A binder for this site on the nitrogen regulatory IIA component of a Bacillaceae phosphotransferase (PTS) system faces a mixed chemical problem. Helices, strands and loops present hydrophobic side chains among charged and polar groups, and covering the former must not leave the latter stripped of water and without partners. The structures and binding effects described here are all computed, and none has been measured.

The target sequence is: MQDDSFYQIYSNAALSTKNEVYVFLSNVARLEDPLQKEAVVKQLIQREGQGSMLIAEHVVLPHIESNKVGKSQIILIRLLHSIESWDAETKDIRLIIGVLLKENEDVQIKQKIASFMRALADEEYVDRLLTIEEEADFYKQIKR

The starting nanobody is: EVQLVESGGGLVQAGGSLRLSCVASGITLIFIWMAWYRQPPGNERDWVATILETRTLYADSVKGRFTVSRDNAKNTLYLQMNSLEPEDTATYYCWDIWNNIWGQGTLVTVSS

Residues are numbered sequentially along each chain, not by an antibody scheme. Each trial alters the parent, meaning the best design so far, and a substitution is carried forward only where stated.

Trial 1 makes R55N in CDR2, where the binder's arginine lies against target A56 and E123. Predicted affinity falls steeply, and the variant cannot be placed reliably on the target. Asparagine is polar but short and neutral, so it probably lacks both the reach and the charge that suit this acidic edge of the site.

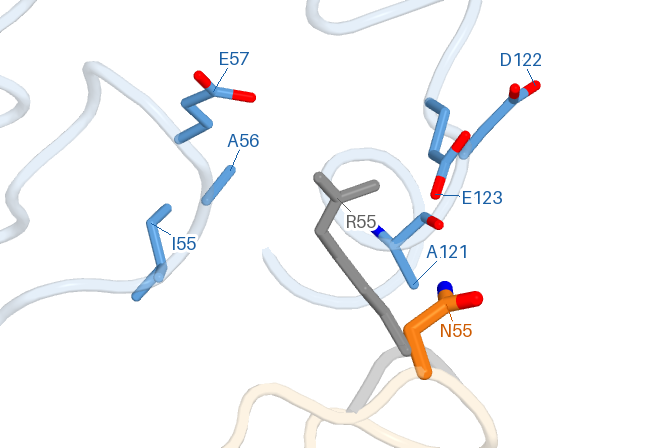
R55N near target A56, A121 and E123, with the old side chain in gray, the new one in orange and target residues in blue. In every panel, a dashed line is a polar contact in that particular model; the text goes by what most predictions agree on, which may be fewer bonds.

Trial 2, L52N, replaces a CDR2 leucine that rests on target L120 and A121. The substitution is predicted to be very harmful, leaving no trustworthy bound arrangement. Asparagine is roughly leucine's size, which suggests that the trouble is a polar amide facing a hydrophobic patch.

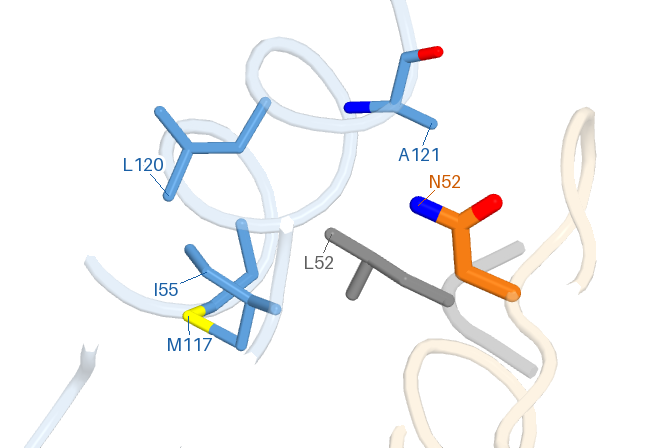
L52N beside target I55, M117, L120 and A121.

In trial 3, R55F puts an aromatic ring in place of the arginine next to target A56 and E123. The modelled interface deteriorates sharply, and no convincing complex emerges. Bulk alone seems insufficient, since phenylalanine is large but offers neither charge nor side-chain hydrogen bond donors.

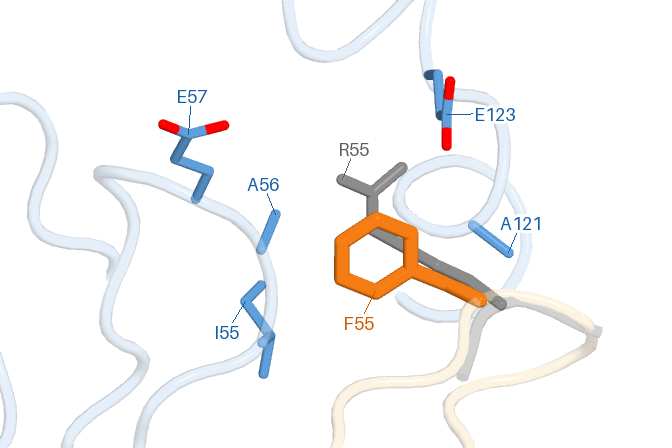
R55F near target A56, E57, A121 and E123.

Trial 4 tests L52E at the leucine covering target L120 and A121. Predicted affinity falls. The nanobody sits differently, with its E52 only grazing target Q111 and A114. Burying a carboxylate on a nonpolar surface is costly, which may explain the shift.

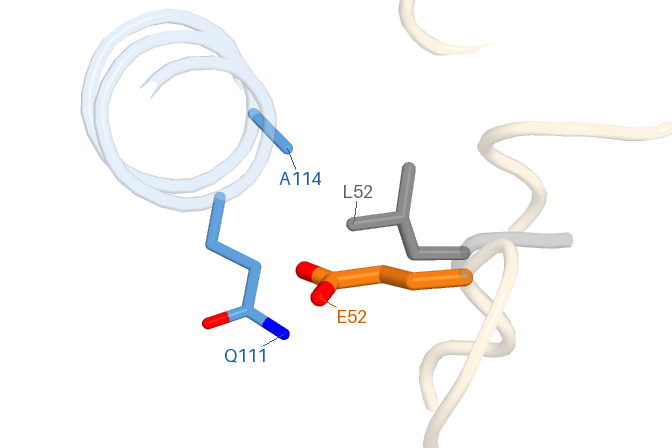
L52E with target Q111 and A114, the parent overlaid on the variant's pose.

Trial 5 moves to CDR3 with N100G. The parent's asparagine touches target R47 and hydrogen bonds to target Q50. Its replacement is predicted to diminish binding greatly, and the binder's placement becomes uncertain. Glycine gives up the side chain and adds backbone flexibility, and either could be responsible.

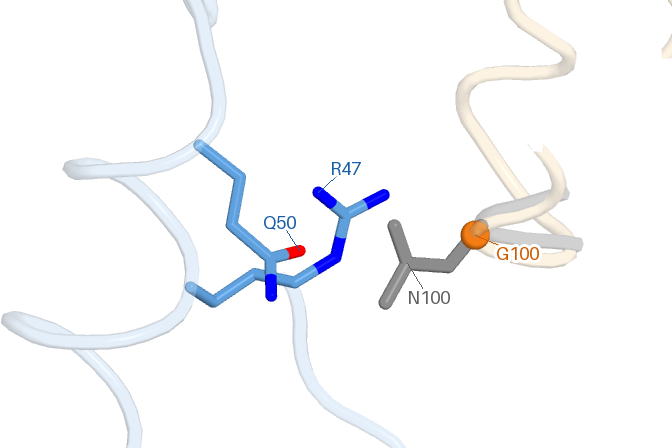
N100G beside target R47 and Q50.

Trial 6, R55I, offers target A56 and E123 a branched hydrocarbon instead of arginine. A large drop in predicted affinity follows, with no dependable model of the complex. Isoleucine might cover an alanine, but it is probably a poor partner for the nearby acidic groups.

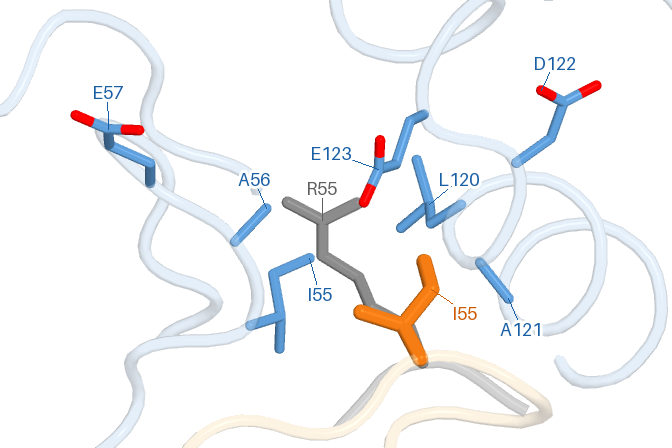
R55I near target A56, E57, D122 and E123.

Trial 7 introduces R55P at the same contact with target A56 and E123. This is predicted to be severely harmful, and no clear binding geometry remains. Proline removes arginine's hydrogen bond donors and restricts the backbone, so it may also distort CDR2.

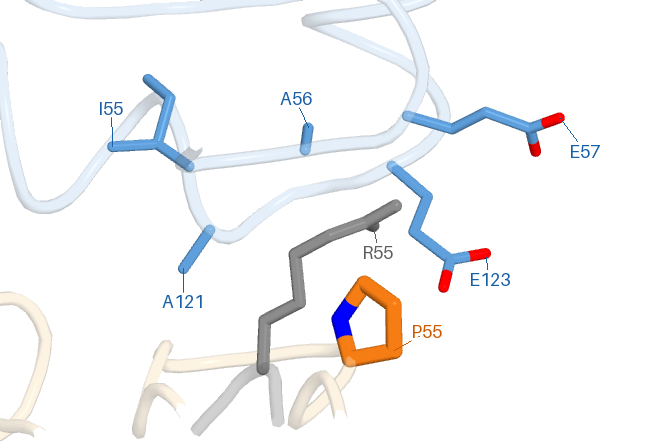
R55P near target I55, A56, A121 and E123.

In trial 8, L52Y enlarges the side chain that meets target L120 and A121. The modelled interface deteriorates badly, to the point that new contacts cannot be assigned. Tyrosine may be too bulky, or its hydroxyl too polar. Together with L52N and L52E, this suggests a preference for a nonpolar residue of moderate size.

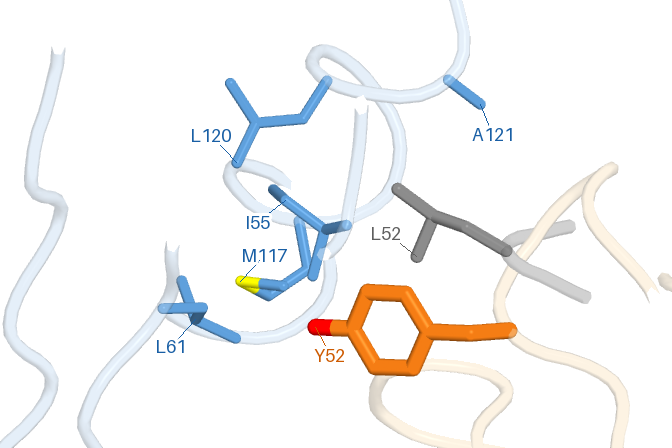
L52Y among target I55, L61, M117, L120 and A121.

Trial 9 makes I32Y in CDR1, at an isoleucine with no consistent target contact. Predicted affinity rises, and the variant becomes the parent. Y32 has no steady partner either, while binder L57 trades target I55 for A56. These contacts do not explain the gain, though tyrosine might help position its neighbour W33, which touches several target residues.

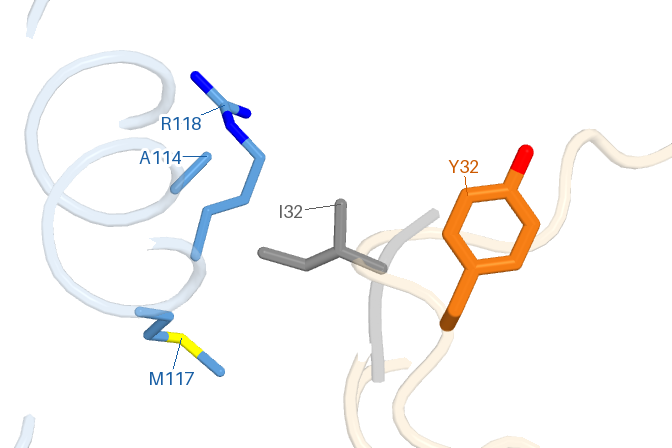
I32Y with target A114, M117 and R118.

Trial 10, W98D, replaces a CDR3 tryptophan nestled against target H63, V99, I113 and M117. The substitution is predicted to diminish binding drastically, and no reliable complex is found. A small, charged aspartate presumably cannot cover this mostly hydrophobic surface as the broad indole ring does.

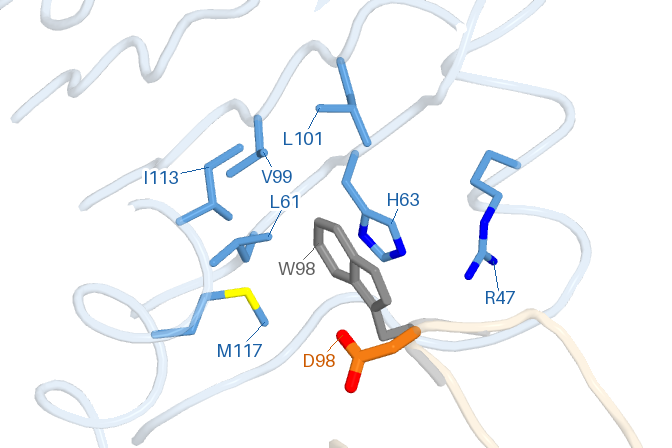
W98D among target H63, V99, I113 and M117.

Trial 11 tests T54M in CDR2, where threonine just brushes target A121. Predicted affinity falls a long way, and the nanobody has no well-defined position. So light a contact hardly accounts for this. Threonine may support the loop's turn, or the longer methionine may crowd the interface.

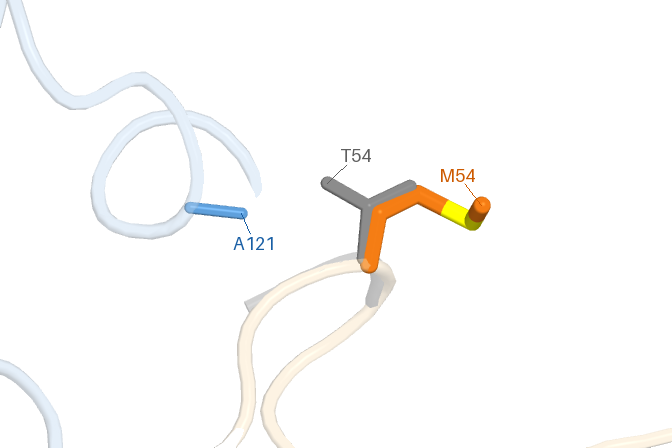
T54M beside target A121.

Trial 12, I97V, trims one carbon from a CDR3 residue whose backbone hydrogen bonds to target R47. The modelled interface improves, so V97 joins Y32 in the parent. The bond to R47 persists. Elsewhere, binder I30 gains a backbone hydrogen bond to target R118 and binder L57 regains target I55, while binder L52 loses target I55 and A121 and binder W95 loses target M53. The smaller side chain may let the whole binding face settle differently.

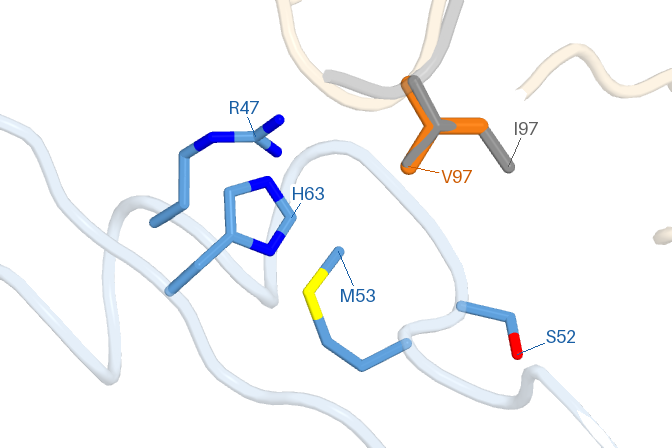
I97V near target R47, S52, M53 and H63.

Trial 13 makes R55L. In this parent, the arginine contacts target A56, A121, E123 and V126 and hydrogen bonds to the backbone of target L120 and D122. The change is predicted to be highly harmful, with no credible docking. Leucine's side chain cannot donate hydrogen bonds, and all the replacements tried here fit a need for a long, positively charged donor.

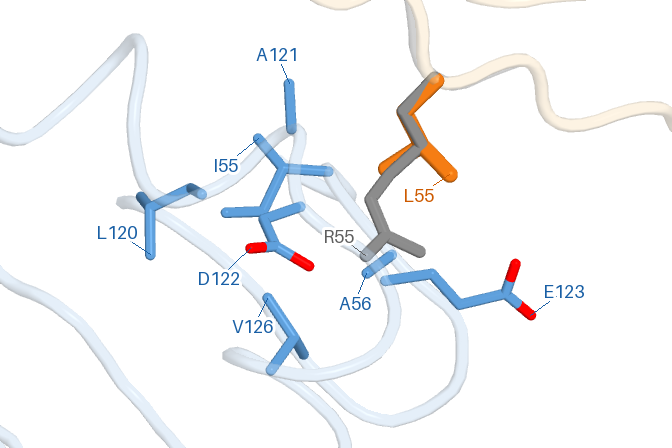
R55L near target A56, L120, D122, E123 and V126.

Trial 14, L29F, alters a CDR1 leucine that touches target V107 in the starting design but has no stable contact in the parent. It is predicted to boost binding, and F29 is carried forward with Y32 and V97. The phenylalanine makes no lasting contact itself, although binder W98 picks up target I113. Any benefit seems indirect, perhaps through firmer packing of CDR1 against the nanobody's core.

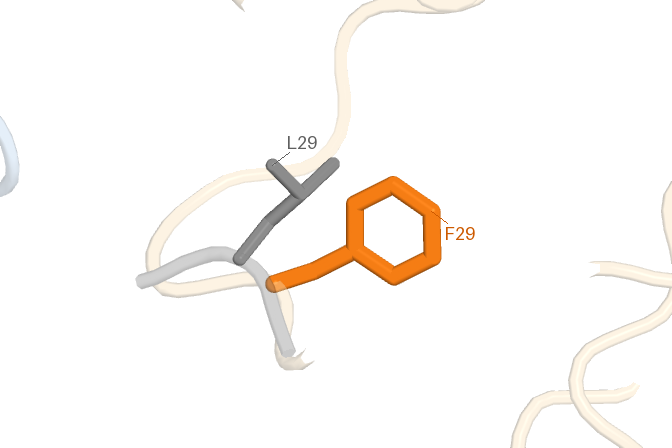
L29F, with no target residue close enough to be drawn.

In trial 15, V97I restores the original residue at the backbone hydrogen bond to target R47. Predicted affinity falls sharply, and the bound orientation is no longer secure. The direction agrees with trial 12 and suggests limited room. The contacts do not explain the size of the loss, however, since earlier parents accommodate isoleucine.

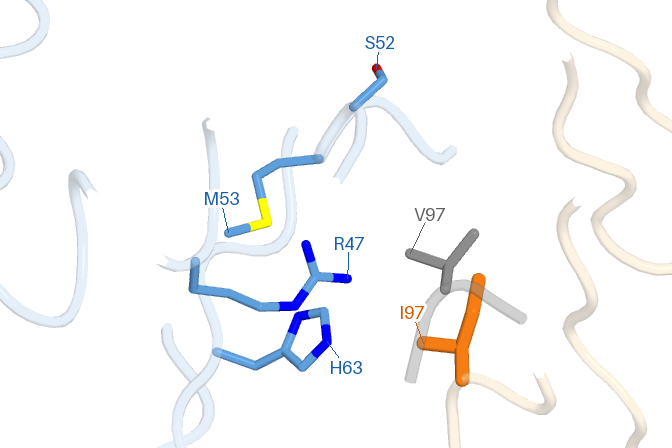
V97I near target R47, S52, M53 and H63.

Trial 16, E53Q, neutralizes a CDR2 glutamate lying against target R118 and A121. The modelled interface deteriorates. Q53 keeps only R118, binder R55 loses its hydrogen bond to target D122, and binder L57 leaves target I55, although binder W98 gains target M117. Because glutamine has nearly the same shape, the likely cause is weaker attraction to the positive R118.

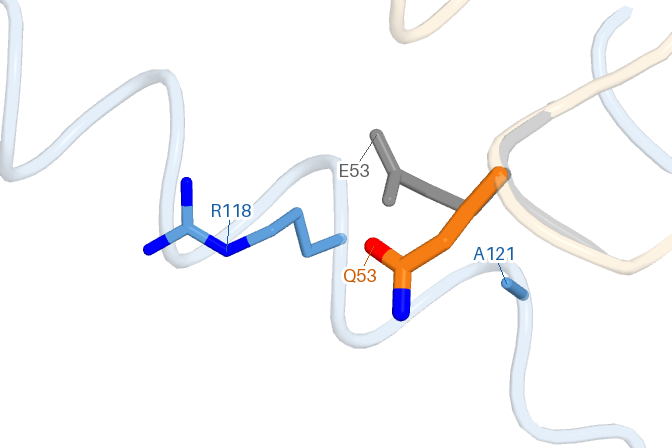
E53Q beside target R118 and A121.

Trial 17 makes N100T at an asparagine that now touches only target R47. The substitution is predicted to be harmful. T100 keeps R47 and hydrogen bonds to target Q50, while binder W95 gains target R47. However, binder W98 swaps target I113 for M117, and binder R55 loses its bond to target D122. The new local contacts may come at the expense of a better fit elsewhere.

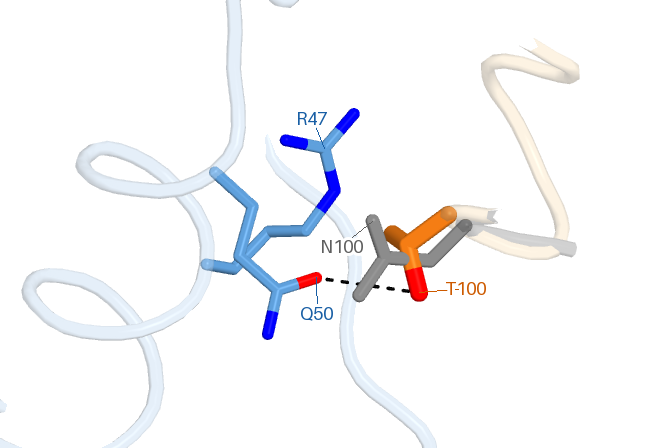
N100T beside target R47 and Q50.

The best design overall is I32Y+I97V+L29F, with a confidently modelled interface and a predicted affinity far above that of the start. Its sequence is: EVQLVESGGGLVQAGGSLRLSCVASGITFIFYWMAWYRQPPGNERDWVATILETRTLYADSVKGRFTVSRDNAKNTLYLQMNSLEPEDTATYYCWDVWNNIWGQGTLVTVSS

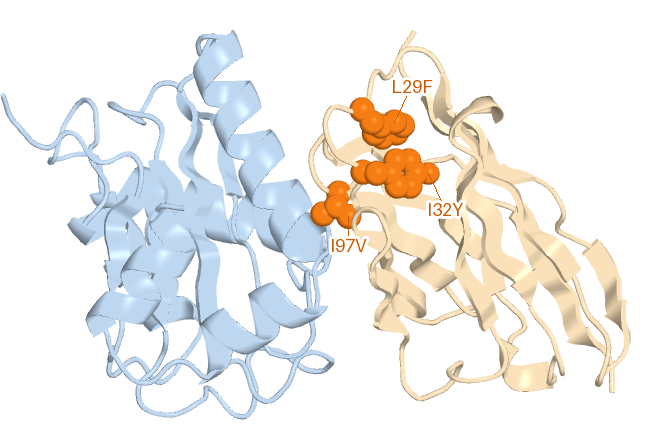
The final complex, with the target in pale blue, the binder in pale orange and the side chains of F29, Y32 and V97 as orange spheres.

The predictions favor a binder that covers this target's hydrophobic centre with aromatic and aliphatic side chains. Binder W98 lies on target H63, V99 and I113, and binder L52 fits against target I55 and L120. Binder F31, W33, L57 and W95 extend the covered surface and Y37 hydrogen bonds to the backbone of target S52, though none of these five is tested. Around the rim, the predictions favor specific polar partners: binder R55 reaching the backbone of target L120 and D122, a negative E53 beside target R118, and N100 against target R47. They also prefer a compact valine at binder position 97 and aromatic residues at 29 and 32, the latter pair apparently acting indirectly. The changes to avoid, by these predictions, are polarity or extra bulk at 52, a small acidic residue at 98, methionine at 54, glycine or threonine at 100, and loss of either the charge at 53 or the arginine at 55.